# Reading an antibody interface on an Erwinia XRE-family regulator

The last residue of this target is an isoleucine, and an antibody can hold it from two sides. It ends the chain beside a phenylalanine, and the pair forms a greasy patch with charged residues close by. The target is a transcriptional regulator of the XRE family from Erwinia, a family that typically binds DNA through a helix-turn-helix fold. The binder is an antibody Fv, one heavy-chain and one light-chain variable domain. All the structures and outcomes below come from computation; nothing here has been measured in a laboratory.

Target sequence: MKTLLQVYFGKRVALLRKDKHLTQEALAEACDLNRTYLSGLETGKRNPSLSTISKLAKALGIQMKEIFI

Starting design: VH: QVQLVQSGAEVKKPGSSVKVSCKASGGSLLLATVGWVRQAPGQGLEWVGSVVPLVGIANYARKFQGRVTITADKSSNIAYMELTSLRFEDTAVYYCARLVMLLSSLSDDDEDNVMDVWGQGTTVTVSS VL: QSALTQPPSASGSPGQSVTISCTGTYNDIGGTNYVSWYQQHAGKVPKLMIFEVSKRPSGVPDRFSGSKSGNTASLTVSGLQAEDEADYYCSSYSRRLGEWVFGGGTKLTVL

Folding the sequences together gives this model.
Amino acid sequence: MKTLLQVYFGKRVALLRKDKHLTQEALAEACDLNRTYLSGLETGKRNPSLSTISKLAKALGIQMKEIFI
Amino acid sequence: QVQLVQSGAEVKKPGSSVKVSCKASGGSLLLATVGWVRQAPGQGLEWVGSVVPLVGIANYARKFQGRVTITADKSSNIAYMELTSLRFEDTAVYYCARLVMLLSSLSDDDEDNVMDVWGQGTTVTVSS
Amino acid sequence: QSALTQPPSASGSPGQSVTISCTGTYNDIGGTNYVSWYQQHAGKVPKLMIFEVSKRPSGVPDRFSGSKSGNTASLTVSGLQAEDEADYYCSSYSRRLGEWVFGGGTKLTVL
Repeated sequence: MKTLLQVYFGKRVALLRKDKHLTQEALAEACDLNRTYLSGLETGKRNPSLSTISKLAKALGIQMKEIFI
Repeated sequence: QVQLVQSGAEVKKPGSSVKVSCKASGGSLLLATVGWVRQAPGQGLEWVGSVVPLVGIANYARKFQGRVTITADKSSNIAYMELTSLRFEDTAVYYCARLVMLLSSLSDDDEDNVMDVWGQGTTVTVSS
Repeated sequence: QSALTQPPSASGSPGQSVTISCTGTYNDIGGTNYVSWYQQHAGKVPKLMIFEVSKRPSGVPDRFSGSKSGNTASLTVSGLQAEDEADYYCSSYSRRLGEWVFGGGTKLTVL
């Protein structure tokens, strides 16, 4: 199930990942996630934990606030 | 098509406050970032800050931190910028803009092509 | 002082190409794809010409192109036309400052 927040978050992750020229596989590996989970996250199908969000921000080299700019 | 209409011109005294509104029609602000940009007479563009209406999270340029509040009312589709302790150098045209440049979609290609939309500008004059 | 450095002016003749530079640090330009370019005619509101370094919004002619190399982003206007005479601003989200920034602007003159 998708919420607007999950859709917004997924779009932001996808943009930031592409900025780093990372594949979904590469980012998922850096975060200890499987690629299918990350694909679902980017399309708004997943509600990630705070721990998952923190790992994503670290792997993308950003502060969490950059997700919401 | 989305349009942004800003509140009218303001003449304010130093030390007072101004609150500029930015109403969207023809589309929602919820999945966008609303940015606020100003331009003093004869000068360049300057970011004031932004808000993500979906979550109410704002980002302010350090120059304005402590004097600016940027908000959005999701139900009315209106964003606001309030600037306090006005100074003569705050005299400028203040623009709001709906910014789509911060999003990407794997499945929504038409949204990746939405044109950036600007309000008409609001002139704020700080005069004694 | 602008966080991003642009030349104050640029010029070209009709039909030629002009490139306007925008220089910052790695955390301003080099390490990010938030780079955008705005055109502003005198007395008018700004218009987005380029976003994500090189993407054009719908309705912007393909003679406007963007790129970056290292810490410098570039806007190239090819096939220069009289109506391209305007001020041009680059913008990015600076990870160094934690805020959105503009360049100082470049006045483009068509000779």

Residues are numbered sequentially along each chain as shown. In the starting model, heavy-chain T33 and light-chain Y34 and Y93 all meet the target's I69. Heavy-chain V52, L54, V55 and I57 cover greasy target residues, among them L4, Y8 and F68. The light chain also faces charge: N33 meets D19, and R95 pairs with E66 while sitting near K20. Each variant below changes the running best, which at first is the starting design.

## The light-chain loops beside R12 and E66

Gain, loss or no change from Y to R at position 34 of the light chain? A plain loss is predicted, so the running best stays. This residue sits in the first light-chain loop, where Y34 hydrogen-bonds to the target's R12 and E66 and lies against E66 and I69. R34 forms a salt bridge with E66 and its side chain hydrogen-bonds to the backbone of I69, but it also brings positive charge near R12. The cost may lie partly in the heavy chain, where T33 loses its contacts with I69 and L31 its contact with Y8.

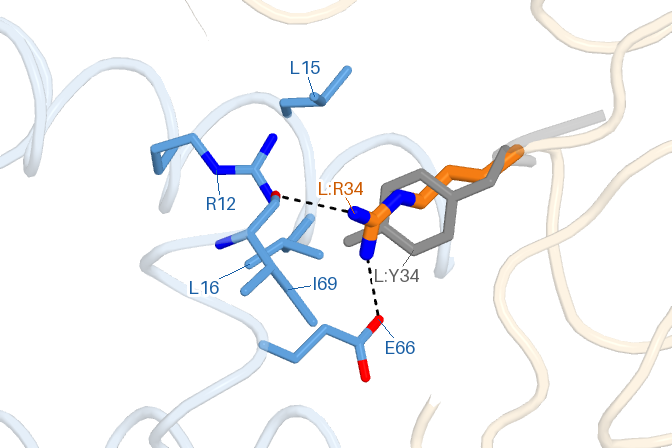
Light-chain Y to R at position 34, with the old side chain in gray, the new one in orange and target residues R12, L15, L16, E66 and I69 in blue. In every panel, a dashed line is a polar contact in that particular model; the text counts only contacts that most of the models share.

What's the likely effect of combining heavy-chain L to I at position 30, L to P at 54 and L to F at 103 with light-chain Y to R at 34? Likely a large loss in binding, and the running best is kept. The model can't place this variant on the target reliably, so its new contacts can't be read. Before the changes, L54 covers L4, L5 and Y8, L103 lies against Y8 and R12, and L30 only grazes L4. Proline's rigidity in the second heavy-chain loop may contribute, but four changes came together and none can be singled out.

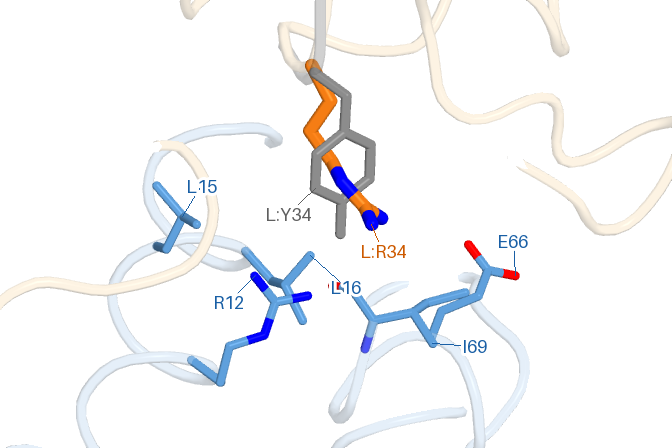
Light-chain Y to R at position 34, one of the variant's four changes, near target residues R12, L15, L16, E66 and I69.

If the variant with heavy-chain M to E at position 101 and light-chain Y to R at 34 were made, would it lose grip on the target? Yes, its grip is predicted to loosen greatly, and the running best stands. M101, in the third heavy-chain loop, has only a light touch on L15, while Y34 has the fuller set of contacts with R12, E66 and I69. Again there is no dependable placement to inspect. The light-chain change is already predicted to cost binding alone, but the old contacts don't explain why the pair falls so much further.

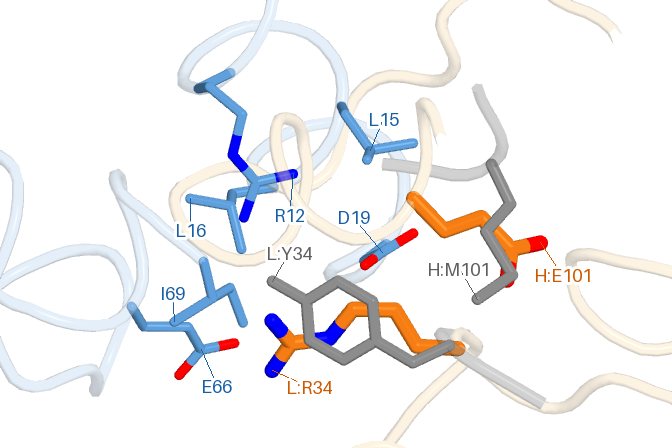
Light-chain Y to R at position 34 and heavy-chain M to E at position 101, laid onto the earlier design's pose, with target residues R12, L15, L16, D19, E66 and I69.

Gain, loss or no change from heavy-chain L to K at position 103 together with light-chain R to K at 95? A large loss is predicted, and neither change is carried forward. L103 offers a greasy side chain to Y8 and R12; R95, in the third light-chain loop, has a salt bridge with E66 despite the nearby positive charge of K20. The variant has no trustworthy pose. One plausible reason is charge, since lysine at 103 would put a positive group where leucine met R12. The light-chain change keeps its positive charge, but its own effect isn't isolated.

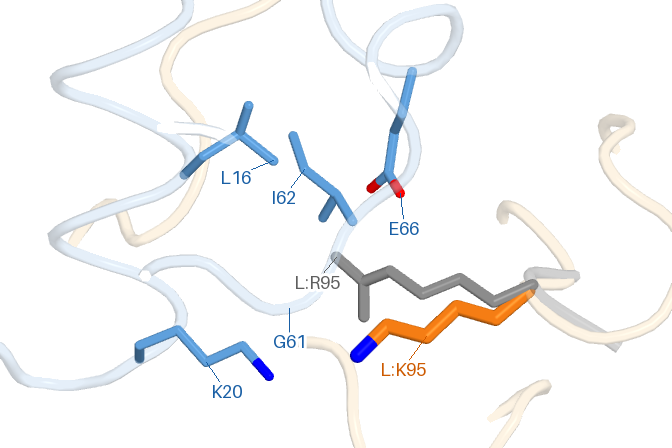
Light-chain R to K at position 95, laid onto the earlier design's pose, with target residues L16, K20, G61, I62 and E66.

What's the likely effect of heavy-chain S to L at position 105 with light-chain Y to W at 34? Likely a plain loss in binding, so the running best remains. S105 has no lasting contact with the target, while L105 reaches K11, R12 and L15. On the other side, W34 rests against L15 but gives up Y34's hydrogen bonds to R12 and E66 and its contacts with E66 and I69. The added greasy surface may not repay those lost polar contacts, though the two changes aren't tested apart.

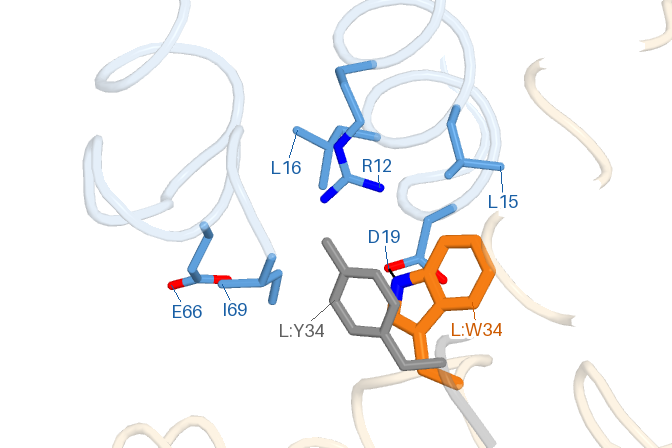
Light-chain Y to W at position 34, near target residues R12, L15, L16, D19, E66 and I69.

## The greasy patch of Y8, F68 and I69

If the variant with heavy-chain V to I at position 52, L to N at 102 and D to Y at 108, plus light-chain Y to V at 93, were made, would it lose grip on the target? Yes, its grip is predicted to loosen greatly, and the running best is unchanged. V52 sits against Y8, F68 and I69; L102 uses its backbone to hydrogen-bond to R12; D108 has no settled contact; and Y93 lies against E66 and I69. The model finds no reliable pose. Valine at 93 removes an aromatic ring from that contact, which may hurt, but the four effects can't be separated.

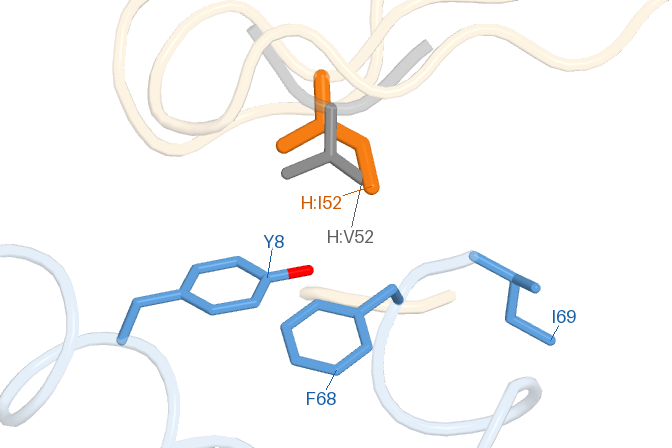
Heavy-chain V to I at position 52, near target residues Y8, F68 and I69.

Gain, loss or no change from heavy-chain L to G at position 54 with light-chain N to M at 33? No real change is predicted, and the running best stays. L54 covers L4, L5 and Y8, whereas G54, lacking a side chain, only brushes L4. M33 still touches D19 but loses N33's hydrogen bond to it. T33 and V52 also lose contacts with I69, and V52 leaves F68. Against this, L31 now reaches V7 and V55 reaches L5, which may offset part of the loss.

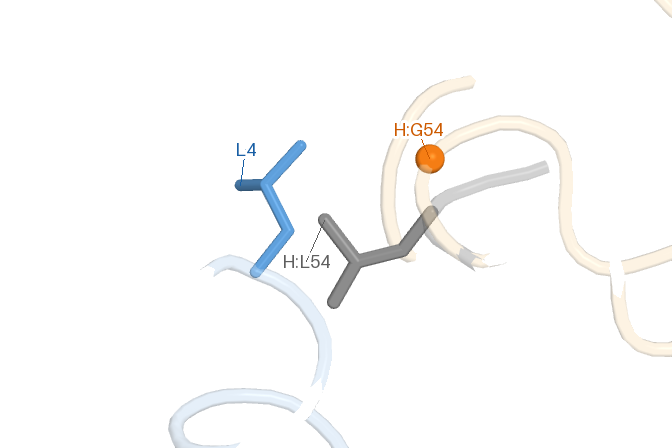
Heavy-chain L to G at position 54, with the old binder laid onto the new pose, near target residue L4.

What's the likely effect of heavy-chain T to H at position 33? Likely a plain loss in binding, so threonine stays in the running best. T33, in the first heavy-chain loop, touches I69 and its side chain hydrogen-bonds to that residue's backbone. H33 keeps the touch but loses the hydrogen bond. Nearby, L31 leaves Y8, V52 leaves I69, and light-chain Y34 loses its hydrogen bond to E66; the backbone of S105 gains one to K11. The larger histidine may disturb its neighbors in this setting.

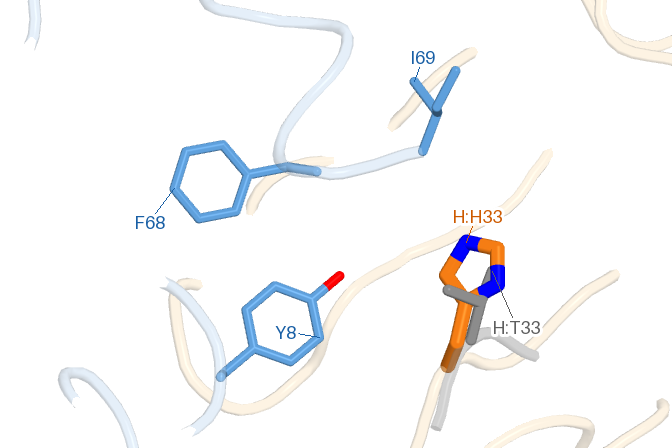
Heavy-chain T to H at position 33, near target residues Y8, F68 and I69.

If the variant with heavy-chain T to H at position 33 and D to W at 112, plus light-chain Y to R at 34 and R to Y at 95, were made, would it lose grip on the target? No, its grip is predicted to tighten greatly, and all four changes enter the running best. H33 now hydrogen-bonds to Y8 and lies against Y8, F68 and I69. R34 touches D19, and its side chain hydrogen-bonds to the backbone of I69, although R12's matching charge is still near. Y95 gives up R95's salt bridge with E66, but hydrogen-bonds to D19 and rests against K20 and I62, while Y93 gains a hydrogen bond to E66. Neither D112 nor W112 has a lasting target contact.

Two of these changes, at heavy-chain 33 and light-chain 34, are predicted to lose binding when made alone in the starting design. Their value therefore seems to depend on company. Replacing R95 also removes a positive charge from beside K20, which may help, but the gain belongs to the set.

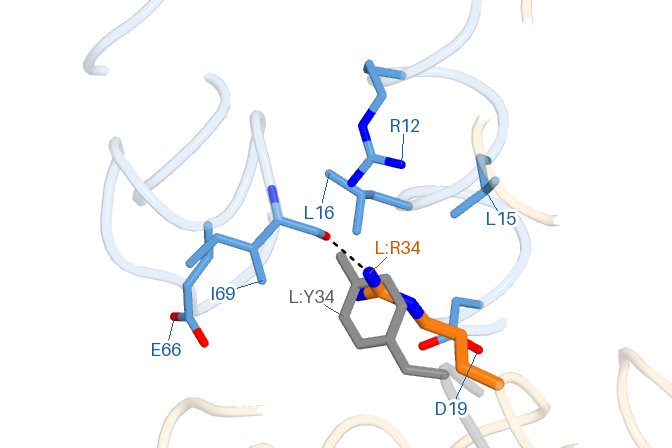
Light-chain Y to R at position 34, near target residues R12, L15, L16, D19, E66 and I69.

Gain, loss or no change from heavy-chain H to P at position 33 and V to I at 52, with light-chain N to P at 33 and R to Y at 34? A large loss is predicted, and the running best is kept. At stake are H33's contacts with Y8, F68 and I69, V52's with Y8 and F68, the hydrogen bond from N33's backbone to D19, and R34's contacts with D19 and I69. No pose can be trusted. Two rigid prolines may disrupt the loops, but the combination hides each change's share.

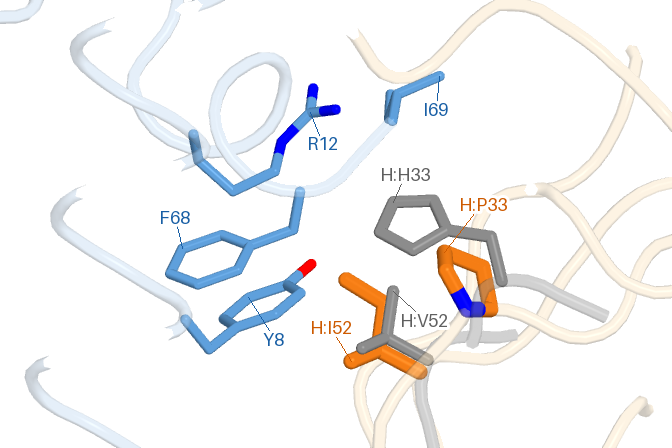
Heavy-chain H to P at position 33 and V to I at position 52, laid onto the earlier design's pose, with target residues Y8, R12, F68 and I69.

## From the L4 edge to E66

What's the likely effect of heavy-chain L to S at position 31 with light-chain Y to R at 95? Likely a large loss in binding, so neither change is kept. L31 lies against L4, and Y95 hydrogen-bonds to D19 while resting against K20 and I62. The variant's placement is too uncertain to show what replaces them. Arginine would return positive charge to the neighborhood of K20, a possible cost, but this pair alone can't divide the blame.

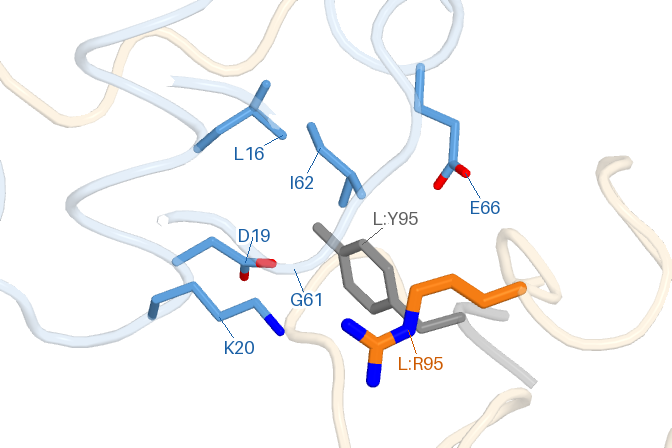
Light-chain Y to R at position 95, near target residues L16, D19, K20, G61, I62 and E66.

If the variant with only heavy-chain L to S at position 31 were made, would it lose grip on the target? Yes, its grip is predicted to loosen greatly, and leucine stays in the running best. Serine is smaller and more polar, so it is likely a poorer partner for L4. That one contact hardly accounts for so large a drop, and without a dependable pose the rest is unexplained. The result does show that this change is enough to spoil the preceding pair in this background.

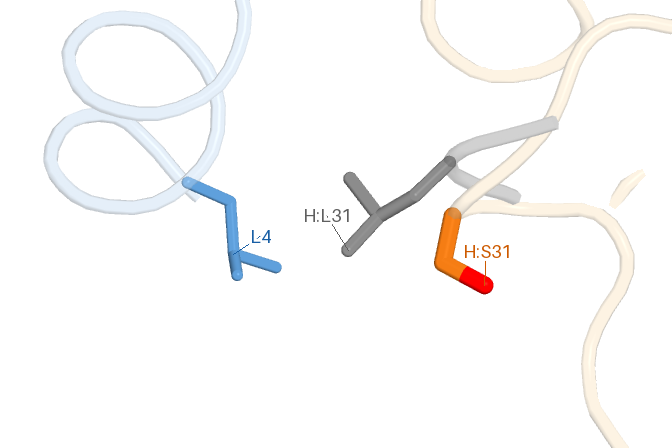
Heavy-chain L to S at position 31, laid onto the earlier design's pose, with target residue L4.

Gain, loss or no change from Y to N at position 93 and W to R at 100, both in the light chain? A plain loss is predicted, and the running best holds. Y93 hydrogen-bonds to E66 and lies against E66 and I69; N93 keeps only a faint contact with I69. W100's slight touch on I69 disappears with R100. R34 gains a salt bridge with D19 and a contact with L15, yet loses its hydrogen bond to I69. Asparagine's smaller, non-aromatic side chain probably covers this patch less well, though the change at 100 may also contribute.

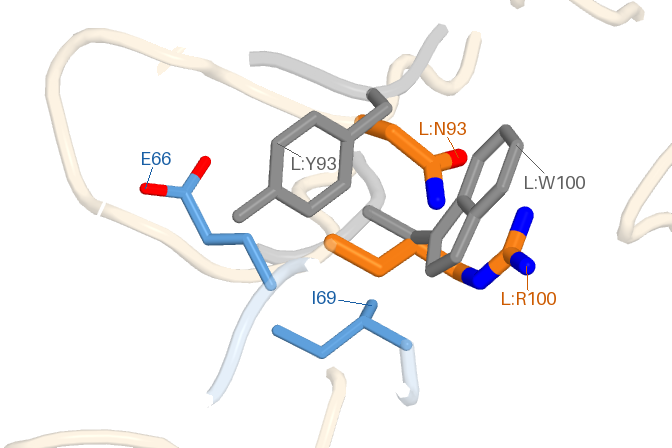
Light-chain Y to N at position 93 and W to R at position 100, near target residues E66 and I69.

## The third heavy-chain loop near R12 and L15

What's the likely effect of heavy-chain L to K at position 99? Likely a plain gain in binding, and K99 joins the running best. Neither L99 nor K99 has a steady contact with the target, so any benefit must be indirect. Elsewhere in the heavy chain, W47 now meets I69, N59's side chain hydrogen-bonds to the backbone of F68, and W112 touches L15. The contacts don't show how the lysine would bring this about.

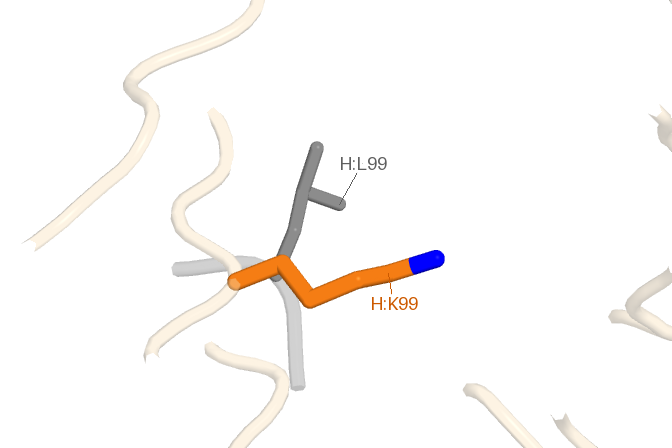
Heavy-chain L to K at position 99, with no target residue close enough to be drawn.

If the variant with heavy-chain L to S at position 31 and M to E at 101 were made, would it lose grip on the target? No, its grip is predicted to tighten plainly, and both changes enter the running best. M101 has no steady contact in this background, whereas E101 forms a salt bridge with R12 and lies against L15. S31 only skims Y8, but its neighbor L30 now covers L4. W47 leaves I69, N59 loses its hydrogen bond to F68, and light-chain Y95 loses its touch on D19. The opposite charges of E101 and R12 offer a likely reason for the gain, though the pair isn't separated here.

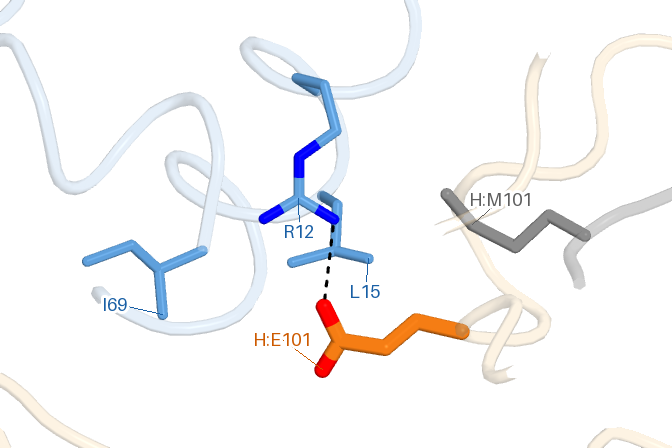
Heavy-chain M to E at position 101, with the old binder laid onto the new pose, near target residues R12, L15 and I69.

Gain, loss or no change from heavy-chain E to D at position 101 with S to N at 105? No real change is predicted, so E101 and S105 stay. D101 keeps the salt bridge with R12 but loses the contact with L15, as might be expected of a shorter side chain with the same charge. S105 and N105 each make only a passing contact with K11. W47 touches I69 again, which may help balance the lost contact.

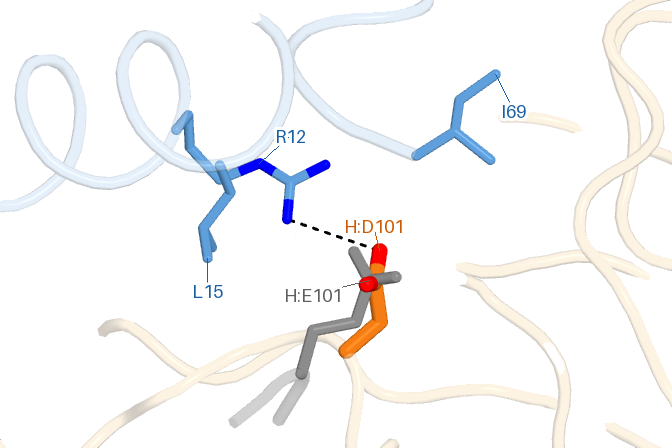
Heavy-chain E to D at position 101, near target residues R12, L15 and I69.

## What this target wants from a binder

The overall best is the variant that brought in S31 and E101. Compared with the starting design, it carries heavy-chain S31, H33, K99, E101 and W112 and light-chain R34 and Y95, and its predicted binding is far better.

Final design: VH: QVQLVQSGAEVKKPGSSVKVSCKASGGSLLSAHVGWVRQAPGQGLEWVGSVVPLVGIANYARKFQGRVTITADKSSNIAYMELTSLRFEDTAVYYCARKVELLSSLSDDDEWNVMDVWGQGTTVTVSS VL: QSALTQPPSASGSPGQSVTISCTGTYNDIGGTNRVSWYQQHAGKVPKLMIFEVSKRPSGVPDRFSGSKSGNTASLTVSGLQAEDEADYYCSSYSYRLGEWVFGGGTKLTVL

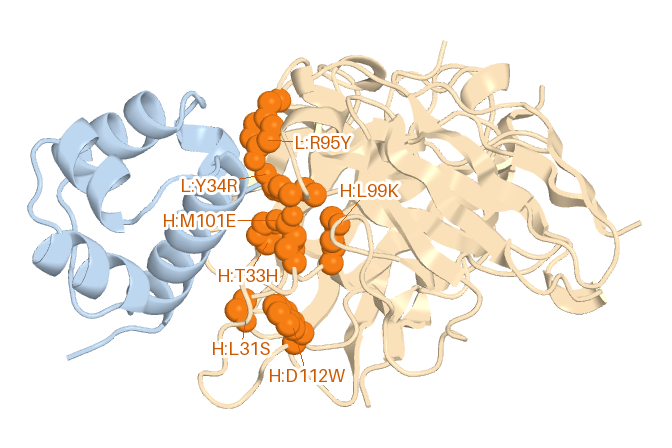
The whole final complex, with the target in pale blue, the binder in pale orange and the side chains that differ from the start shown as orange spheres.

The predictions favor a greasy heavy-chain surface over L4, L5, Y8, F68 and I69. In the final model V52, L54, V55 and I57 supply much of it, L30 covers L4, and H33 adds both contact and a hydrogen bond to Y8. Leucine at 54 isn't shown to be essential, since glycine there came out about level alongside another change. Histidine at 33 is favored only in the company it finally keeps.

Near R12, an acid at heavy-chain 101 looks suitable: glutamate and aspartate both form the salt bridge in the later designs. Glutamate failed there earlier beside light-chain R34, so the surrounding design matters too.

On the light chain, the predictions favor an aromatic residue with a polar group at 93, where tyrosine meets E66 and I69; both variants without it fell, though never on that change alone. Tyrosine at 95 suits D19, K20 and I62 in the final model. Arginine at 34 reaches D19 and I69, but it is predicted to help only as part of a set.

The cautions are just as conditional. Positive charge facing R12 or K20 is a risk, though R34 shows it can be tolerated. Prolines in the contact loops appear only in variants with large predicted losses, always among other changes. Serine at heavy-chain 31 is predicted to be very costly alone, yet it belongs to the best design once K99 and E101 are present. The broadest lesson is to judge a change in the background where it will be used.